Designing a minibinder for a ribosomal-protein-alanine acetyltransferase

Our target is the ribosomal-protein-alanine acetyltransferase of Coprothermobacter. Its binding site spans strands, helices and loops, and we approach it with an 86-residue helical minibinder.

The target sequence: MEIIEFEITEATEEDLDAIYDVDKKAFSYPMSRSSIERDLRDRRLSKYFVARLLPFNEVVGYIGLWCIFPEAHIVSIAVDPDYQGKGIGNKLLQQALAWLVNSGFKHVFLEVRVDNEVAINLYDKHGFEKVSVRKNYYQDGSDAFVMVKDLTKKEEQ

The starting binder: MDKDEKYQILDKLFILALFYFAEMGNEKAARVFLKMRRILFENPSLSPEEALEELTEEEIKIFKKAYKNGKKYEKEYEERRGRSSV

Backbone model:
């Protein structure tokens, strides 16, 4: 049994290479380094959080948001494949949603591959609802669900 | 209006607002896109054309010019999203 301790913190520009390394491991079509750098630099319109393994603070996951008050969009969430299935994605999403609620945002949108059952189940658990389908959204021709969470509603227990 | 079409329009307006804030430094245009998005989101029965009629004449002029000039960048932002690996 492996015990993993990690914490979620707000990303800074110093996390650029670490975020990019996670992205490259997690996706067939990684974001360009310059796109991540631009997001990290524009703290007015973007908000990123990272998961850091304790005690050495290695970054093993991130979540990135685009935010134009009162609306937000989850751009990307990624966990290093070697650390998936351990609750890190759940904590990243929890932290991002808490920040959005505390900041007064009203809605958060995302797209997700229709066959990504793990991610869809995670979003569903956090109160996201499927509202639309975008046909052939991804480069390989795959469809996306559009999901939305209403942040003005209290979560039910 | 078709539900899928509605959400595509709402997303397009969000992307254009983001583009004009981030790339052009034109906050006035970005705010007009956000206003249109809010009107359409809060009033599901309105068409985009009817929502335009709720803007001022100045806002309509800004909207039409900025929409025309900005829509070619929309795809760049769309391609950066929808990425989940957990």
């Amino acid at each position: 049994m492996e015990i993993i301790e990690f914490e979620i913190t707000e990303a800074t520009e110093e996390d650029l290479d670490a975020i990019y390394d996670v992205d490259k491991k997690a996706f067939s079509y990684p974001m360009s380094r310059s796109s991540i750098e631009r997001d990290l630099r524009d703290r007015r319109l973007s908000k990123y959080f990272v998961a850091r393994l304790l005690p050495f603070n290695e970054v093993v996951g991130y979540i990135g948001l685009w935010c134009i008050f009162p609306e937000a969009h989850i751009v990307s969430i990624a966990v290093d494949p070697d650390y998936q299935g351990k609750g890190i994605g759940n904590k990243l999403l929890q932290q991002a949603l808490a920040w959005l609620v505390n900041s007064g945002f009203k809605h958060v949108f995302l797209e997700v591959r229709v066959d990504n059952e793990v991610a869809i189940n995670l979003y569903d658990k956090h109160g996201f609802e499927k509202v639309s389908v975008r046909k052939n959204y991804y480069q390989d021709g795959s469809d996306a669900f559009v999901m939305v969470k209403d942040l003005t509603k209290k979560e039910e227990q | 209006m078709d539900k899928d079409e509605k959400y595509q329009i709402l997303d397009k307006l969000f992307i254009l607002a983001l583009f004009y804030f981030a790339e052009m430094g034109n906050e006035k245009a970005a705010r007009v896109f956000l206003k249109m998005r809010r009107i359409l989101f809060e009033n599901p029965s309105l068409s985009p054309e009817e929502a335009l009629e709720e803007l001022t004449e100045e806002e309509i002029k800004i909207f039409k010019k900025a929409y025309k000039n900005g829509k070619k960048y929309e795809k760049e932002y769309e391609e950066r999203r929808g990425r989940s690996s957990v």

The target offers a hydrophobic patch at Leu45, Trp66 and Ile68, charged groups including Arg38, Glu71, Glu111 and Arg134, and a strand running from Val75 to Val79, along which the binder lays its tail. Every structure here is modeled, and every verdict on binding is computed rather than measured. We compare each variant with the baseline, the best design so far.

Does predicted binding rise after the binder swaps F41S+R80Y? No, it falls. Phe41 rests against the target's His107, whereas serine finds no lasting partner. Tyr80 keeps contact with target Ser35 and Trp66 and adds Met31, but gives up arginine's salt bridge to Asp39 and hydrogen bond to the Ser35 backbone. Either swap could be responsible.

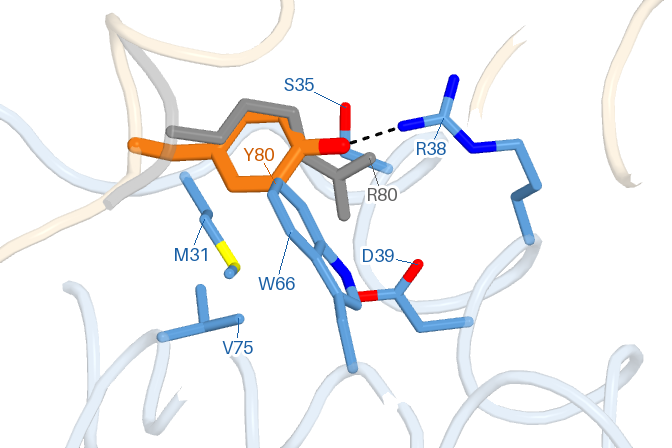
R80Y near target Met31, Ser35, Asp39 and Trp66, with the old side chain gray, the new one orange and target residues blue. Only one of the repeated predictions is pictured each time, with dashes for its possible hydrogen bonds; some don't hold up in repeat predictions, and the text doesn't count them.

Does the A17I+S85Y variant gain or lose affinity? It is predicted to lose affinity. Ile17 meets target Ile68, which alanine only grazes. In the tail, Tyr85 keeps the backbone pairing with target Ile77 and Val79 but loses serine's hydrogen bonds to Ala26 and Gln84. Binder Leu18 and Phe21 also shed contacts, so the added bulk may disturb more than it contributes.

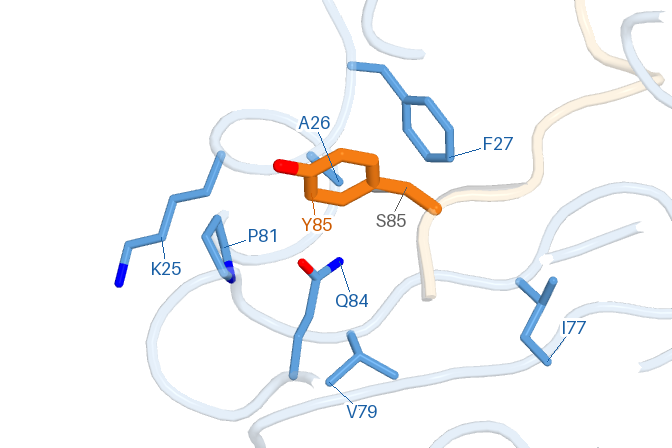
S85Y among target Ala26, Phe27, Pro81 and Gln84.

If you tried F14Y+Y77R, what would you anticipate? The prediction is a decline. Phe14 nestles among target Trp66, Ile68, Glu71 and His73, while tyrosine, just a hydroxyl larger, retains only His73. Position 77 trades aromatic contact with target Trp66 for a positive charge near target Arg38. Poorer packing and repulsion are both plausible causes.

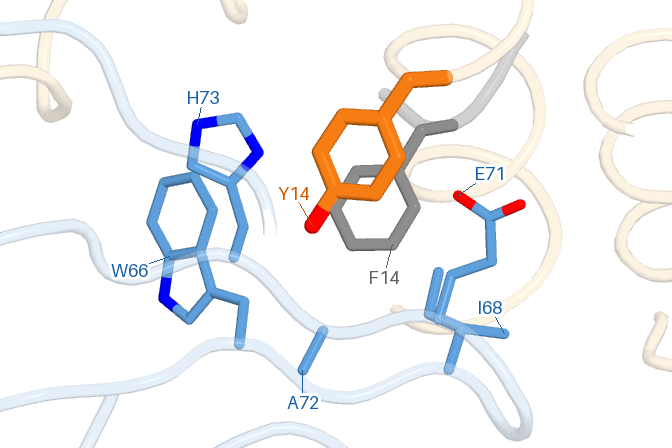
F14Y beside target Trp66, Ile68, Glu71 and His73.

Would you call R83G enhancing, neutral or detrimental? Enhancing, by prediction, and this variant becomes the baseline. Arg83 forms a salt bridge with target Asp23 and lies against Phe27, Pro30 and Met31. Glycine surrenders these but hydrogen-bonds through its backbone to target Ser76 and Ile77, while binder Val86 gains a backbone bond to target Gly85. The contacts alone do not explain the gain; perhaps the tail settles more easily without the long side chain.

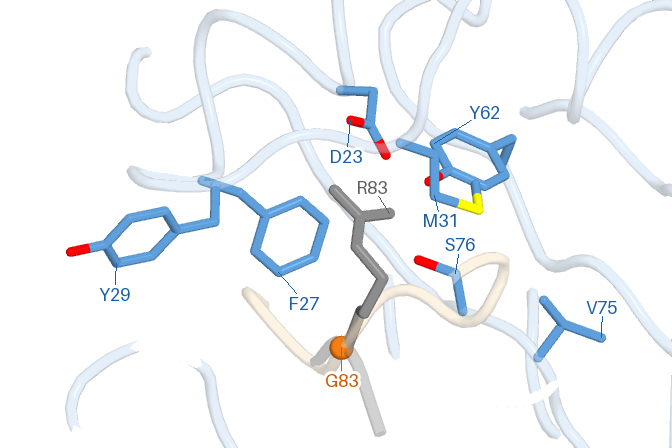
R83G with target Asp23, Phe27, Met31 and Ser76.

Does the D11S+E78R variant still hold the target as well? No, its modeled grip is far weaker. Asp11 and Glu78 both form salt bridges with target Arg134. Ser11 replaces a like-charge encounter with target Glu111 by a hydrogen bond, but both bridges vanish, and Arg78 brings positive charge beside Arg134. A new bridge from binder Glu74 apparently cannot compensate.

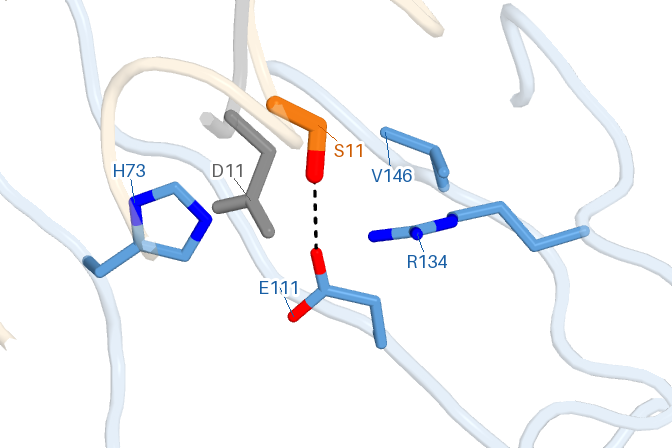
D11S near target Glu111 and Arg134.

Can you say whether L34V+R37L raises binding? It doesn't; predicted binding drops sharply. Val34 still touches target Ile68, as leucine does. Leu37 still touches target Glu71 but cannot form arginine's salt bridge. That lost charge pairing is the likelier cause, although the swaps are not separated.

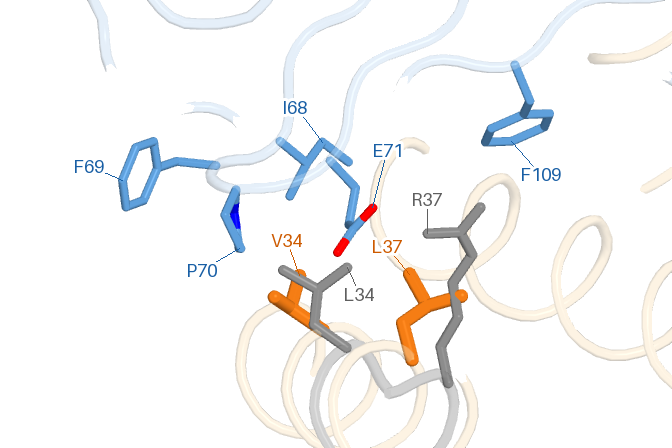
L34V+R37L facing target Ile68 and Glu71.

Does binding rise after D4N+S84L? No, it is computed to fall steeply. Asn4 preserves aspartate's hydrogen bond to the target's Val133 backbone and adds one to Ser132, though packing against Val133 goes. Leu84 stays against target Tyr123 but lacks serine's hydrogen bond to it, and the backbone bond to Asn116 disappears too. This spot may prefer a small polar residue.

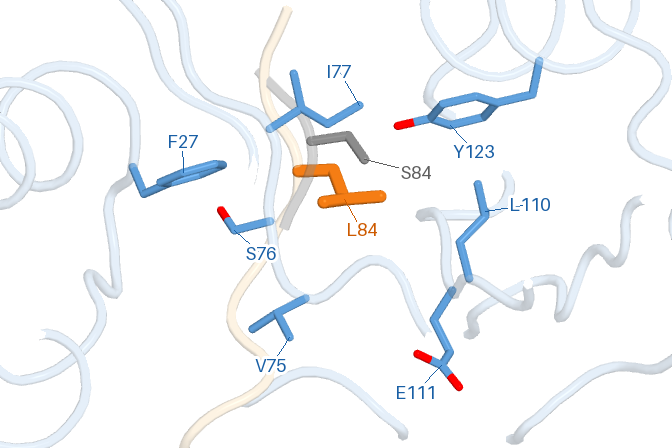
S84L near target Phe27, Ile77 and Tyr123.

Is affinity gained or lost with F41H+S84K? Much of the predicted affinity is lost. His41 keeps phenylalanine's contact with target His107 but not with Phe109. Lys84 leaves serine's partners, target Asn116 and Tyr123, and merely brushes Tyr137 through Gln139. Binder Gly82 and Gly83 lose backbone bonds and Glu78 loses its salt bridge, suggesting a displaced tail.

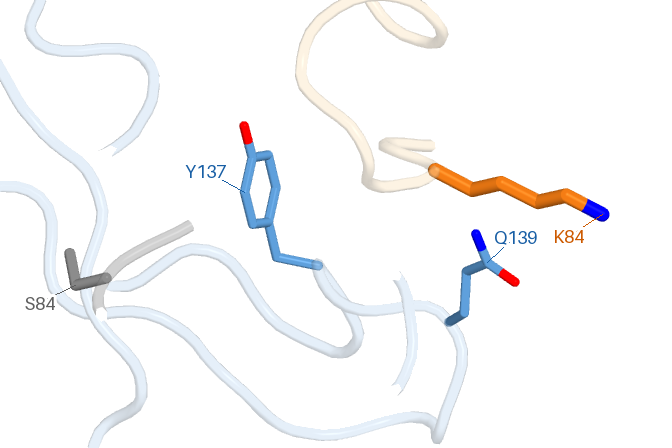
S84K near target Tyr137 and Gln139, with the old binder laid onto the new pose.

What would you expect from A17L+L34I? A large decline in modeled binding. Leu17 reaches target Ile68 better than alanine does, but Ile34 now only skims that residue, and binder Phe14 loses it. Crowding around Ile68 may be the trouble, since neighboring hydrophobic side chains must fit one another as well as the target.

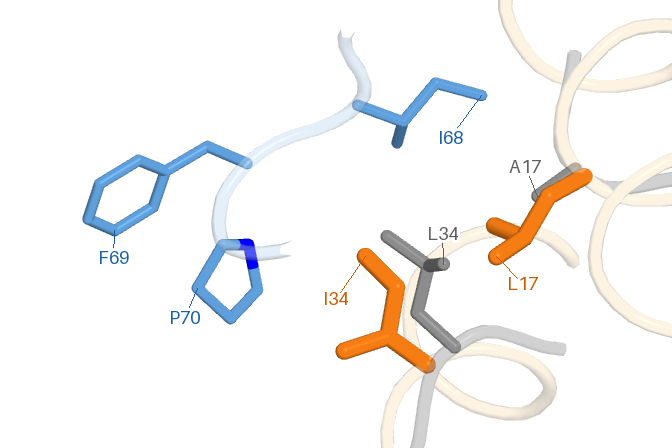
A17L+L34I around target Ile68, Phe69 and Pro70.

How would you classify F21V+G82K: enhancing, neutral or detrimental? It enhances predicted affinity, and both swaps join R83G in the baseline. Val21 keeps phenylalanine's contact with target Leu45 and releases Arg44, which now forms a salt bridge with binder Glu27. Lys82 retains glycine's backbone pairing with target Val75, lies along Phe27, Tyr29, Pro30 and Met31, and adds hydrogen bonds to the Tyr29 backbone and Ser76. Notice that this is much of the surface that binder Arg83 covers in the starting design. Lysine's long hydrocarbon stem may reach it more comfortably from position 82, but neither swap can take the credit alone.

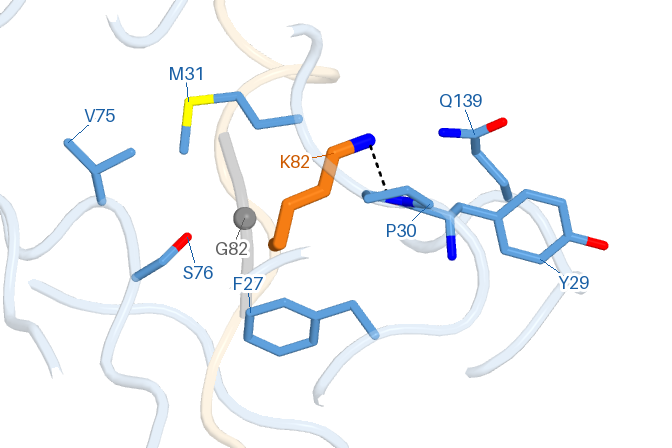
G82K alongside target Phe27, Tyr29, Pro30 and Met31.

Does the P48K+S84L variant hold on as well as this baseline? No, it is predicted to hold less well. Neither proline nor lysine at position 48 engages the target consistently. Leu84 lies against target Ile77, Ala119 and Tyr123, but the hydrogen bonds to Asn116 and Tyr123 go, and the added hydrophobic contact seems a poor exchange.

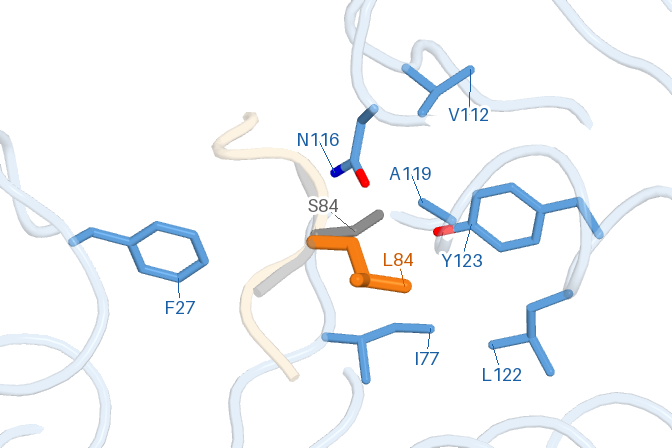
S84L among target Ile77, Asn116, Ala119 and Tyr123.

Does S84L by itself raise binding? It doesn't; it greatly lowers predicted binding. Here the backbone bond to target Asn116 survives, yet the hydrogen bond to Tyr123 is again missing, and binder Lys82 loses its bond to target Ser76. Every replacement of Ser84 so far removes the Tyr123 bond, which points to serine's hydroxyl. The contacts do not explain why the penalty is milder alongside P48K.

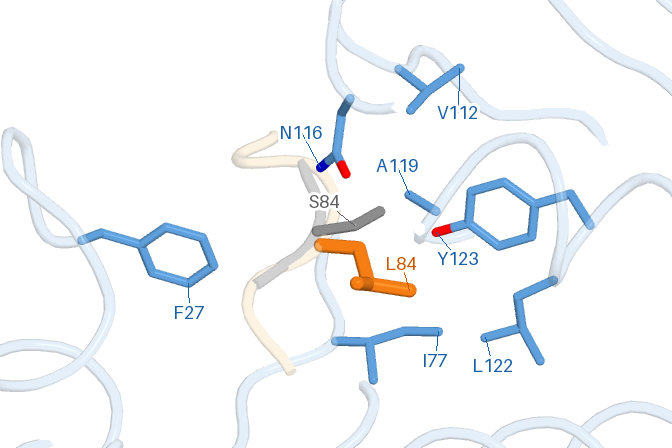
S84L alone, with target Ile77, Asn116 and Tyr123.

Does binding rise after E23T? No, the prediction stays about flat, and the baseline keeps Glu23. Threonine drops the salt bridge to target Arg38 and makes no regular contact in its place. That bridge may be dispensable because binder Glu76 also pairs with the same arginine.

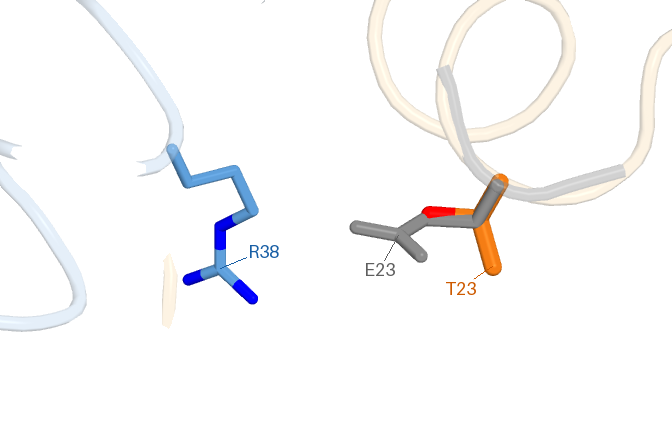
E23T opposite target Arg38.

Does the V21I+R37L variant gain or lose affinity? It loses heavily in the prediction. Ile21 touches target Leu45 just as valine does, while Leu37 again forfeits the salt bridge to target Glu71. Two large declines now share R37L, strengthening the case for arginine without isolating it.

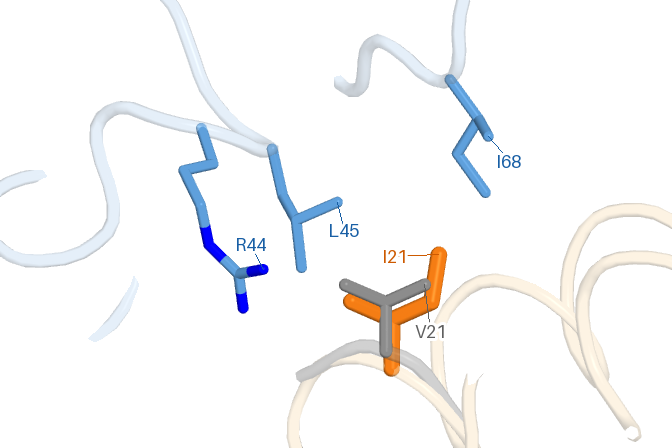
V21I near target Arg44, Leu45 and Ile68.

If you tried D11L+E78F, what outcome would you anticipate? A steep decline in computed binding. Leu11 finds target Phe109 and Val146, and Phe78 leans on target Arg134, but the salt bridges from both acids to that arginine are gone. Polar and hydrophobic replacements of this pair fare similarly, suggesting that negative charge matters at one or both positions.

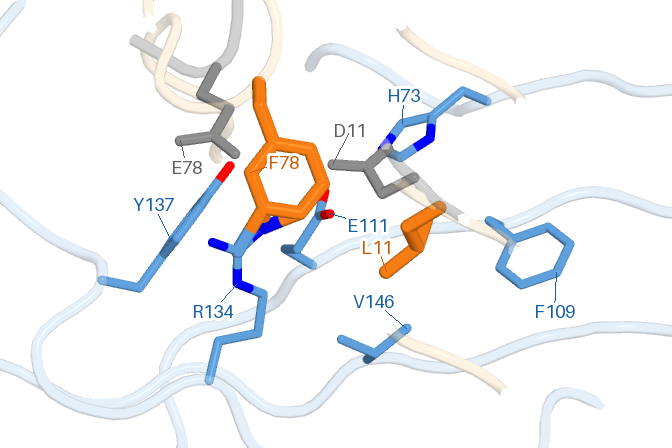
D11L+E78F with target Phe109, Arg134, Tyr137 and Val146.

Is R81M enhancing, neutral or detrimental? Strongly detrimental to predicted affinity. Methionine preserves arginine's packing against target Trp66, His73 and Val75, but loses the salt bridge to Glu111 and the hydrogen bonds to His73 and Tyr137. This single swap suggests that the charged tip is valuable, even with target Arg134 close by.

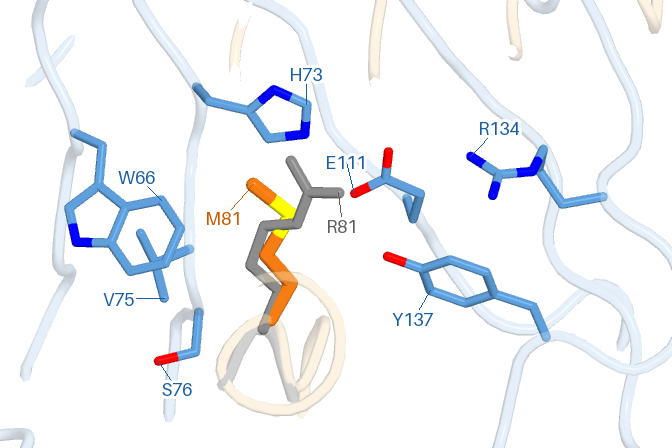
R81M among target Trp66, His73, Glu111 and Tyr137.

Does the L34I+R38T variant still hold the target as well? No, its predicted hold is weaker. Ile34 contacts target Ile68 as leucine does, and binder position 38 has no persistent target partner before or after. Binder Lys82 loses its bond to target Ser76, but the contacts give no clear explanation. Both new residues are beta-branched, which may suit their helix less well.

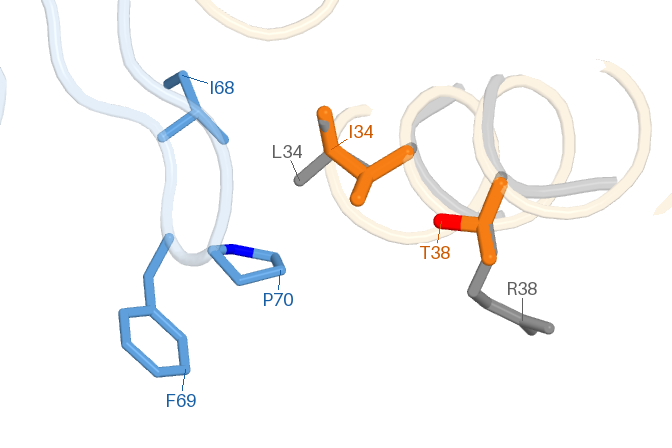
L34I+R38T with target Ile68, Phe69 and Pro70.

The best design overall carries F21V+G82K+R83G and is predicted to bind better than the start.

Its sequence: MDKDEKYQILDKLFILALFYVAEMGNEKAARVFLKMRRILFENPSLSPEEALEELTEEEIKIFKKAYKNGKKYEKEYEERRKGSSV

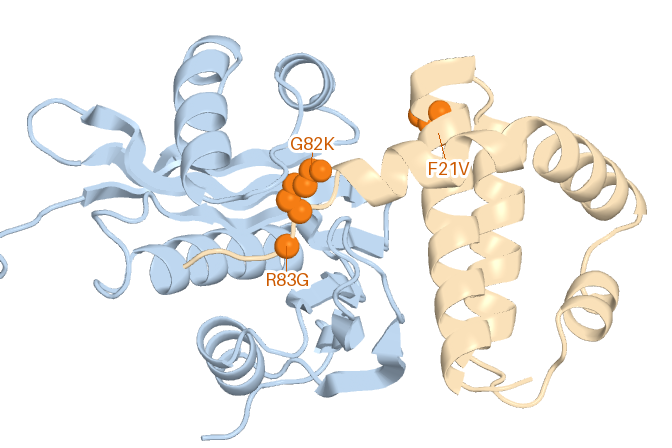
The final complex, with the target pale blue, the binder pale orange and the side chains that differ from the start as orange spheres.

So what does this target want? The predictions favor a tail whose backbone pairs with target Val75, Ile77 and Val79. Along that tail they favor arginine at 81 for target Glu111, a long lysine at 82 against the target loop from Phe27 to Met31, glycine at 83, and small hydrogen-bonding serines at 84 and 85. The evidence is cleanest at 81, 83 and 84, each changed on its own.

On the binder's helices, paired swaps suggest keeping acids at 11 and 78 for target Arg134, and arginines at 37 and 80 for target Glu71 and Asp39. The predictions also favor covering the hydrophobic patch with binder Phe14, Val21, Leu34 and Tyr77, while position 23 tolerates losing its charge. They argue against bulky replacements for the tail serines, crowding around target Ile68, and giving up the charge pairs at target Glu71, Glu111 and Arg134 for hydrophobic contact alone.